# Mutating a minibinder against a glutaredoxin domain-containing protein

The target is a glutaredoxin domain-containing protein from Monodopsidaceae, and the starting design is a 63-residue minibinder.

Target sequence: MHNKVLLLVSSLTSDAVQEKEQRRARSLLEAKGTVFEEIDGADPAMTEKRNQLFGLGHTARYPQFFIEREDGKVTYVGGWEEVEAMNECSDMPVEILRANPQIQTFDMVFAHVQRRKRRTVSAVPVASS

Starting design: MRFLLDRDSPEFQRFEPIVEFIEEKPRFRSLETASRIFRYLASVNPDFGSPFKEYLKEYLRLR

Here is the predicted structure of the unmutated complex.
Amino acid sequence: MHNKVLLLVSSLTSDAVQEKEQRRARSLLEAKGTVFEEIDGADPAMTEKRNQLFGLGHTARYPQFFIEREDGKVTYVGGWEEVEAMNECSDMPVEILRANPQIQTFDMVFAHVQRRKRRTVSAVPVASS
Amino acid sequence: MRFLLDRDSPEFQRFEPIVEFIEEKPRFRSLETASRIFRYLASVNPDFGSPFKEYLKEYLRLR
């Protein structure tokens, strides 16, 4: 049983920084093998869901990362900056992480989410990872 | 960068292992990447007070 990752993006953002961060967010999740659902905040069918998610993150900036539990509870993780920082902490020595328990890594935060099986790697190498 | 901070102060020395981690990893030579991790570390632990902030400023050549 696994939690689900939600990635809130916008297909119509005019902000070049957010557009770049959305592409990097997708690439990071794909490189980690993390299964995720994209929610397009520009899709009229998603307006109510988007507003719910904006309420959890207290921001209207894209992208936003969430974890949805099997019981439906959704928790805000962060934006691109926070999640990439947690990823950049992933190779900190365990002694440092143990001494600084407030530091979270990507693997700690996403420990219980669905992961993609690597059944395609042996025949078709993936460039990013 | 080390020469621009009072790295011998007791307040700074408790963060020295984290600083060494950052200084040893080539990716943190990028201003964008270094700024990101420093902001994150400052946000998760307020005990990373003024000595850590001074290191950040010098590392980023912000001031």
């Amino acid at each position: 049983m696994h939690n689900k990752v939600l990635l809130l993006v916008s297909s119509l953002t005019s902000d070049a920084v957010q557009e770049k961060e959305q592409r990097r967010a997708r690439s990071l999740l794909e490189a980690k093998g993390t299964v995720f659902e994209e929610i397009d905040g520009a899709d009229p069918a998603m307006t109510e869901k988007r507003n719910q998610l904006f309420g959890l993150g207290h921001t209207a900036r894209y992208p936003q990362f969430f974890i949805e539990r099997e019981d439906g509870k959704v928790t805000y993780v962060g934006g691109w900056e926070e999640v990439e920082a947690m990823n950049e902490c992933s190779d900190m020595p365990v002694e440092i992480l143990r001494a600084n328990p407030q530091i979270q890594t990507f693997d700690m935060v996403f420990a219980h989410v669905q992961r993609r099986k690597r059944r395609t790697v042996s025949a078709v190498p993936v460039a990013s990872s | 960068m080390r020469f621009l901070l009072d790295r011998d102060s007791p307040e700074f020395q408790r963060f020295e292992p984290i600083v060494e981690f950052i200084e040893e990893k080539p990716r943190f030579r990028s201003l964008e990447t270094a700024s990101r991790i420093f902001r994150y570390l400052a946000s998760v632990n307020p005990d990373f007070g003024s000595p850590f902030k001074e290191y950040l400023k010098e590392y980023l050549r912000l001031r």

All structures and outcomes here are computational predictions, plausible but not measured in any experiment.

The binder meets the target with two helices and their connecting loop. On helix 1, P17 and I18 rest against target I96, while F21 covers target D91, M92 and P93. In the loop, K25 and R27 form salt bridges with target D91.

Helix 2 begins with charged contacts: E32 pairs with target R24, R36 with target E81 and E88, and R39 with target E81. Farther along, I37, Y40, L41 and V44 cover a less charged patch formed by target A85, M86, C89, Q102 and I103.

Each mutant is made from and compared with the reference, the best design so far, which is initially the starting design.

## I18K and R39I

The mutant carrying I18K and R39I ranks far lower, and the model cannot place it reliably. I18K puts a charge where isoleucine meets the nonpolar target I96, and R39I removes the charge that pairs with target E81. Either could be responsible.

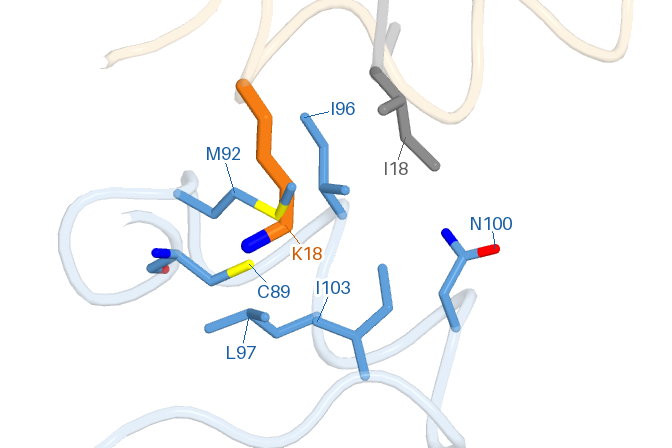
I18K laid onto the reference pose near target M92, I96 and I103, with the old side chain gray, the new one orange and target residues blue. Throughout, dashed lines are the polar contacts of just the one model drawn; the text counts only contacts that most of the models share.

## F21H, R27L and F48Y

Together, F21H, R27L and F48Y are strongly disfavored by the calculation, which leaves the binding mode uncertain. Histidine offers target M92 and P93 a smaller, more polar ring, which probably suits them less well. Leucine cannot keep the loop's salt bridge to target D91, while F48, in a later loop, only grazes target N100 to begin with.

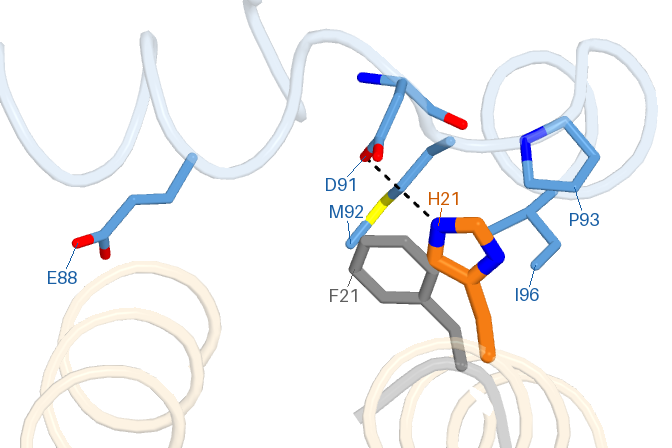
F21H beside target D91, M92 and P93.

## F28L and V44I

With F28L and V44I, the ranking hardly moves and the reference stays. Leucine preserves the loop's contact with target E88, and the larger isoleucine reaches target I103 as well as Q102. Elsewhere, binder I37 shifts from target C89 to E88, and binder R27 loses a hydrogen bond to the target E88 backbone. Gains and losses may cancel.

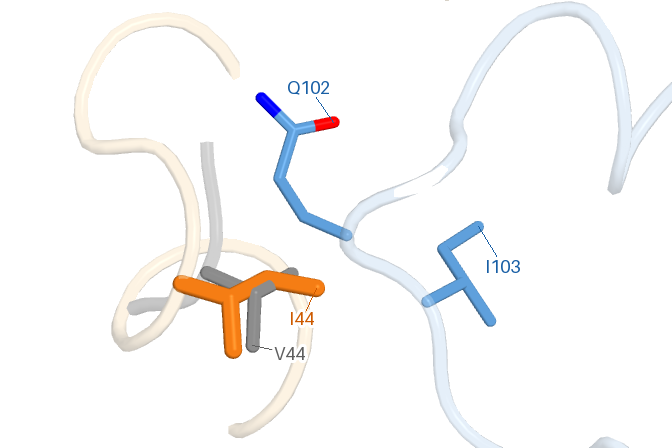
V44I beside target Q102 and I103.

## F21K, E32F and I37T

The combination of F21K, E32F and I37T ranks far lower, with no dependable placement. Nonpolar side chains facing target M92 and C89 become charged or polar, and the salt bridge to target R24 is no longer possible. Burying polar groups without partners is costly, which may explain the drop.

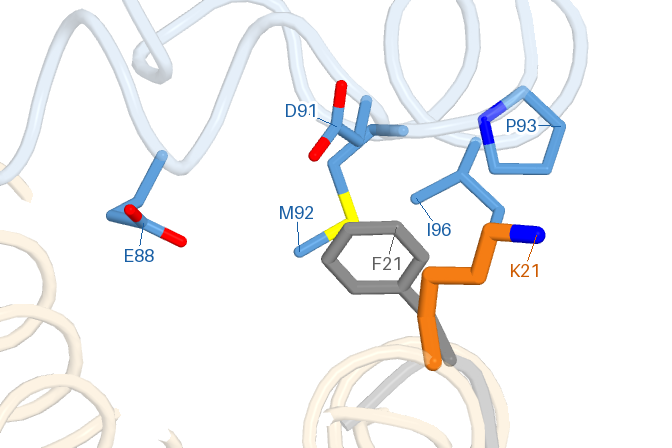
F21K near target D91, M92 and P93.

## R36H and I37R

R36H with I37R is heavily disfavored, and the mutant's position on the target is unresolved. Histidine, shorter and mostly neutral, is unlikely to replace the salt bridges to target E81 and E88. The new arginine next door does not rescue the design, perhaps because it puts a bulky charge where isoleucine sits against target C89.

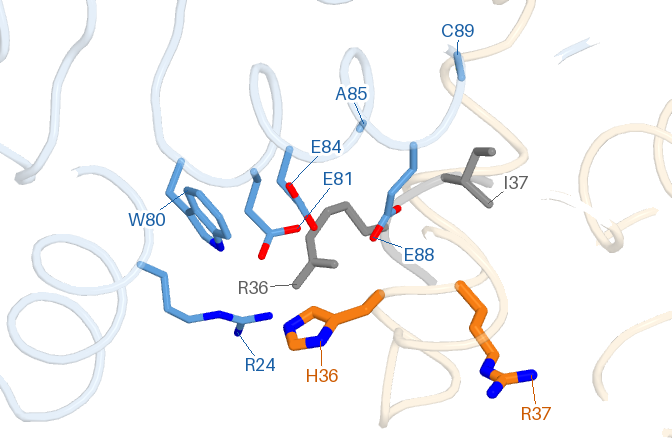
R36H and I37R laid onto the reference pose near target E81, A85, E88 and C89.

## F21W, I37V and D47E

F21W, I37V and D47E together are favored by the calculation, and all three pass into the new reference. Tryptophan keeps the contacts with target M92 and P93, extends to E88 and C89, and donates a hydrogen bond to D91, which a phenylalanine ring cannot do.

The shorter V37 leans on target E88 instead of C89, and loop position 47 makes no lasting contact before or after. Tryptophan is the likeliest source of the gain, although it is not tested alone.

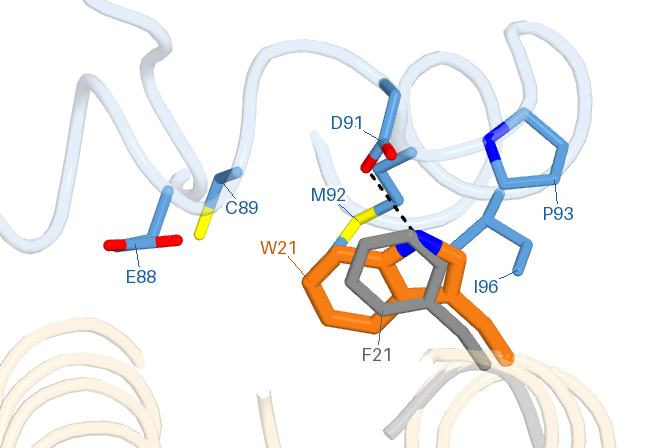
F21W among target E88, C89, D91, M92 and P93.

## T33N and L41G

Against the new reference, T33N with L41G ranks far lower and yields no trustworthy complex. On helix 2, T33 lies against target E88 and L41 against target I103. Glycine removes the latter side chain and tends to destabilize helices, and asparagine is also a poor helix former, so both packing and fold may suffer.

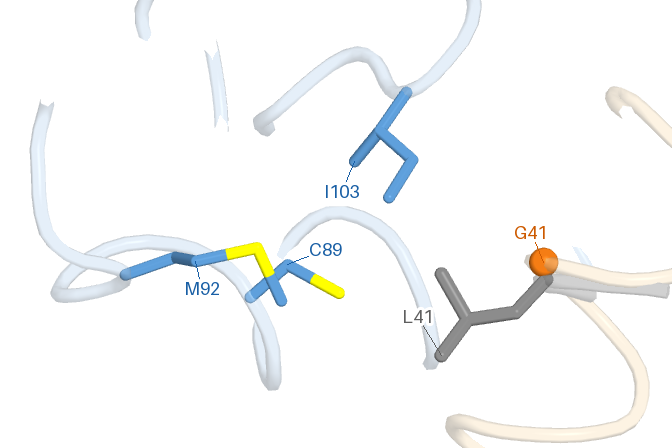
L41G facing target C89, M92 and I103.

## I18H, K25R and R27Y

The set I18H, K25R and R27Y is strongly disfavored, and its contacts cannot be assigned. K25R keeps a positive charge, but tyrosine cannot form the salt bridges that R27 now makes with target E88 and D91. Histidine brings polarity beside target I96, a possible liability shared with I18K.

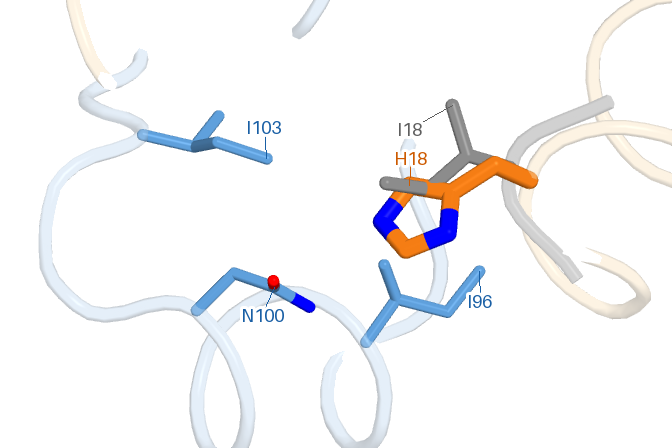
I18H near target I96, N100 and I103.

## E32L and T33I

E32L and T33I rank about level with the reference and are not kept. Isoleucine touches target E88 as threonine does, while leucine gives up the salt bridge to target R24 and finds no other partner. That bridge appears dispensable, unless T33I offsets its loss.

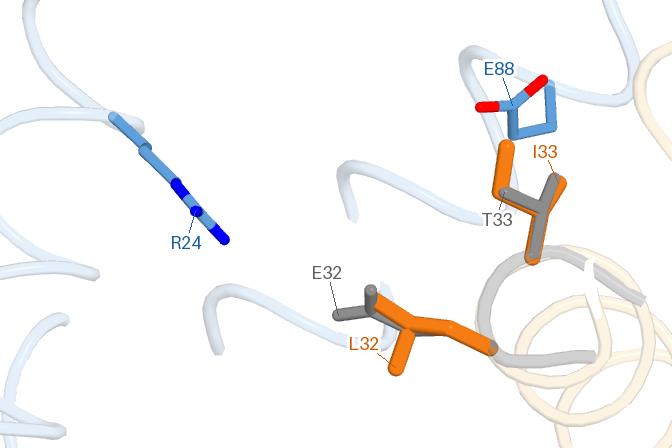
T33I and E32L with target E88 and R24.

## R27I, E32K and R39D

Introducing R27I, E32K and R39D sends the design far down the ranking. All three positions lose their salt bridges: I27 only brushes target E88, and K32 and D39 make no sustained contact. Binder R36 gains a bridge to target E84 but leaves A85. The charge reversals are plausible causes, since each now matches the sign of its former partner, target R24 or E81.

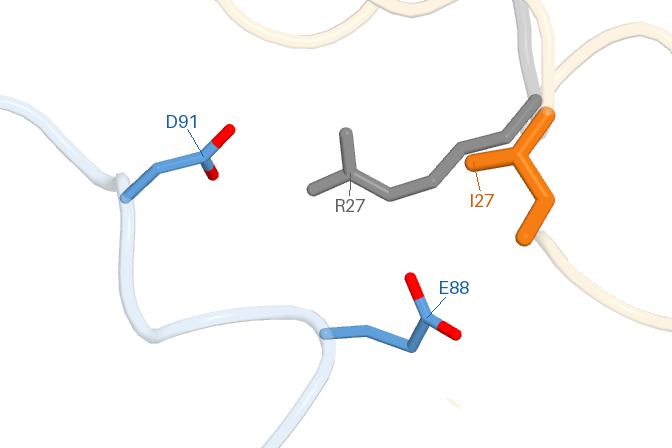
R27I beside target E88 and D91.

## R36L, Y40Q and V44L

R36L, Y40Q and V44L are sharply disfavored as a group, and the model settles on no clear arrangement. R36L removes a positive charge facing the acidic patch around target E81. Y40Q removes the ring covering target A85, M86 and C89, along with its hydrogen bond to the target Q104 backbone. V44L, by target Q102 and I103, is chemically milder, but its share is unknown.

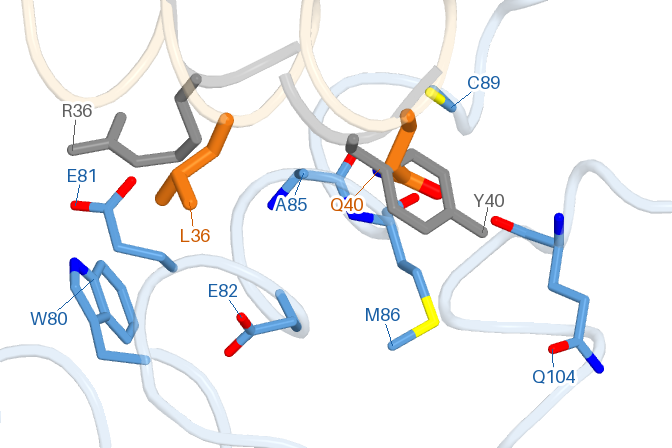
Y40Q and R36L laid onto the reference pose near target E81, A85, M86 and Q104.

## I18L, K25T and L41F

I18L, K25T and L41F leave the ranking roughly unchanged, so the reference stands. L18 adds target M92 to its I96 contact, and F41 reaches target C89 and M92 as well as I103. However, target D91 loses its salt bridge from binder K25 and its hydrogen bond from binder W21. Extra nonpolar contact may balance those losses.

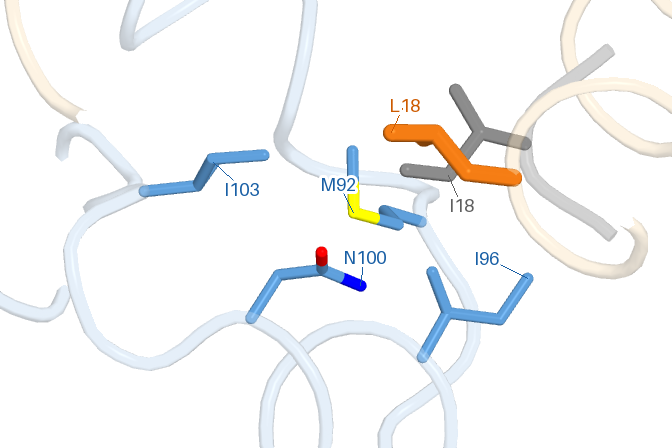
I18L near target M92, I96 and I103.

## I18T, R36M and V44I

The mutant with I18T, R36M and V44I ranks far lower. Methionine still lies along target E81 and E84 but forms no salt bridge, threonine largely withdraws from target I96, and I44 keeps valine's partners. Despite some new contacts elsewhere, the lost charge at 36 or reduced packing at 18 seems costly.

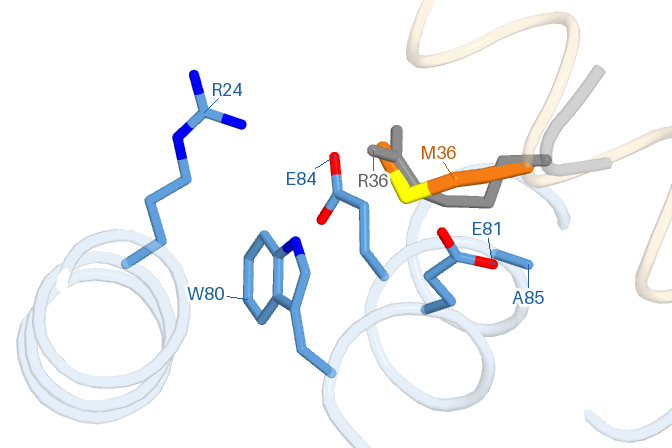
R36M beside target R24, E81, E84 and A85.

## K25E, V37L and F48L

K25E, V37L and F48L together rank lower. E25 loses the salt bridge to target D91, and L37 trades its contact with target E88 for glancing ones with A85 and C89. L48 leaves target N100 and I103, which F48 touches in this reference. Each loss could contribute.

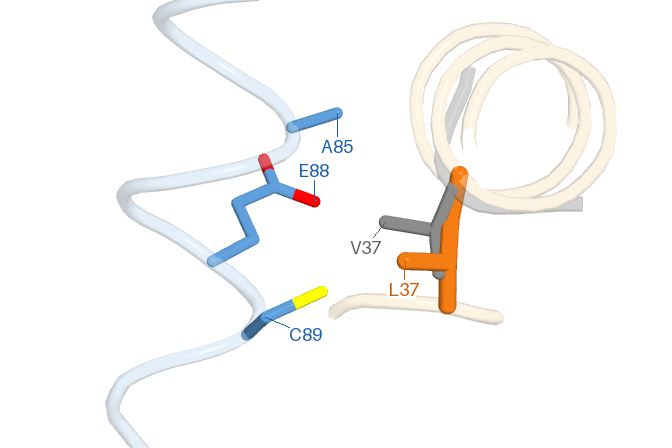
V37L near target A85, E88 and C89.

## K25E and Y40F

Pairing K25E with Y40F is disfavored. Glutamate now sits near target D91, where like charges should repel, and binder W21 loses its hydrogen bond to that residue. Phenylalanine keeps tyrosine's ring contacts but lacks the hydroxyl that bonds to the target Q104 backbone. The two effects cannot be separated.

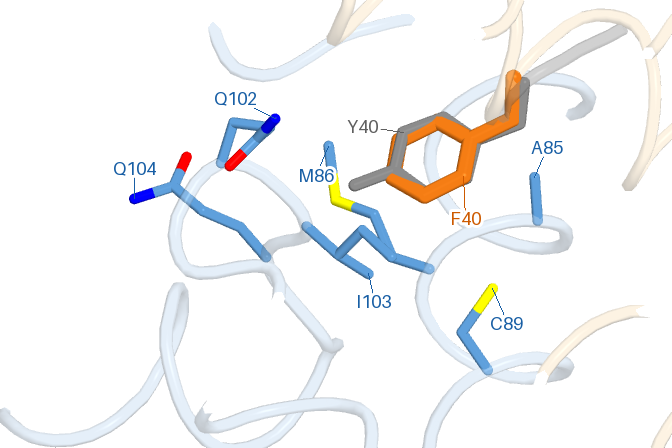
Y40F among target A85, M86, C89 and Q104.

## R27Q and V44A

R27Q with V44A ranks higher and becomes the reference. Glutamine gives up the salt bridges to target E88 and D91 and the hydrogen bond to the E88 backbone. Alanine leaves target I103 and only skims Q102, while binder I18 loses its contact with target I96. These changes in contact do not explain the gain.

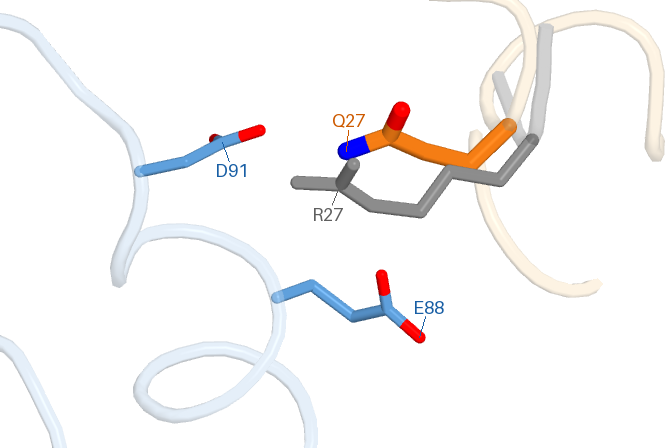
R27Q beside target E88 and D91.

## The resulting design and what the target wants

The best design carries F21W, R27Q, I37V, V44A and D47E. It ranks far higher than the start, and its interface is predicted with confidence.

Final design: MRFLLDRDSPEFQRFEPIVEWIEEKPQFRSLETASRVFRYLASANPEFGSPFKEYLKEYLRLR

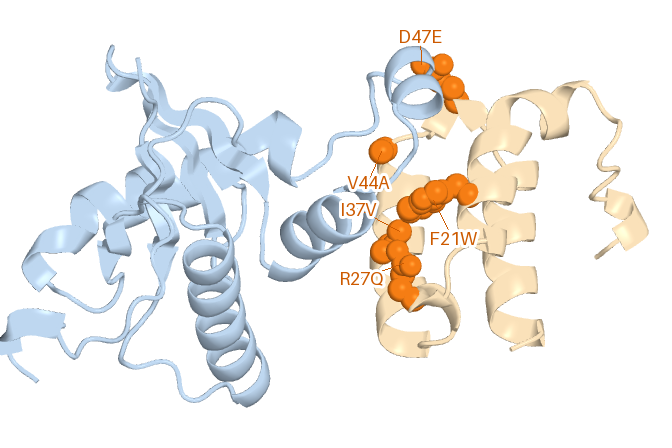
The final complex, with the target pale blue, the binder pale orange and side chains that differ from the start as orange spheres.

Because every mutant combines mutations, the lessons for single positions are inferences. The predictions favor two aromatic anchors on the binder that also donate hydrogen bonds: W21, over target C89, M92 and P93, and Y40, over target A85, M86 and C89. They also favor arginines at binder positions 36 and 39 facing target E81, and a lysine rather than a glutamate at 25 near target D91.

Around these, the predictions favor nonpolar side chains at binder positions 18 and 41 and a compact one at 37. Position 44 can be small, and the salt bridges from 27 and 32 appear optional. The calculations argue against histidine or lysine at 21, polar residues at 18 or 37, glycine at 41, and negative charges facing the target's acidic surface.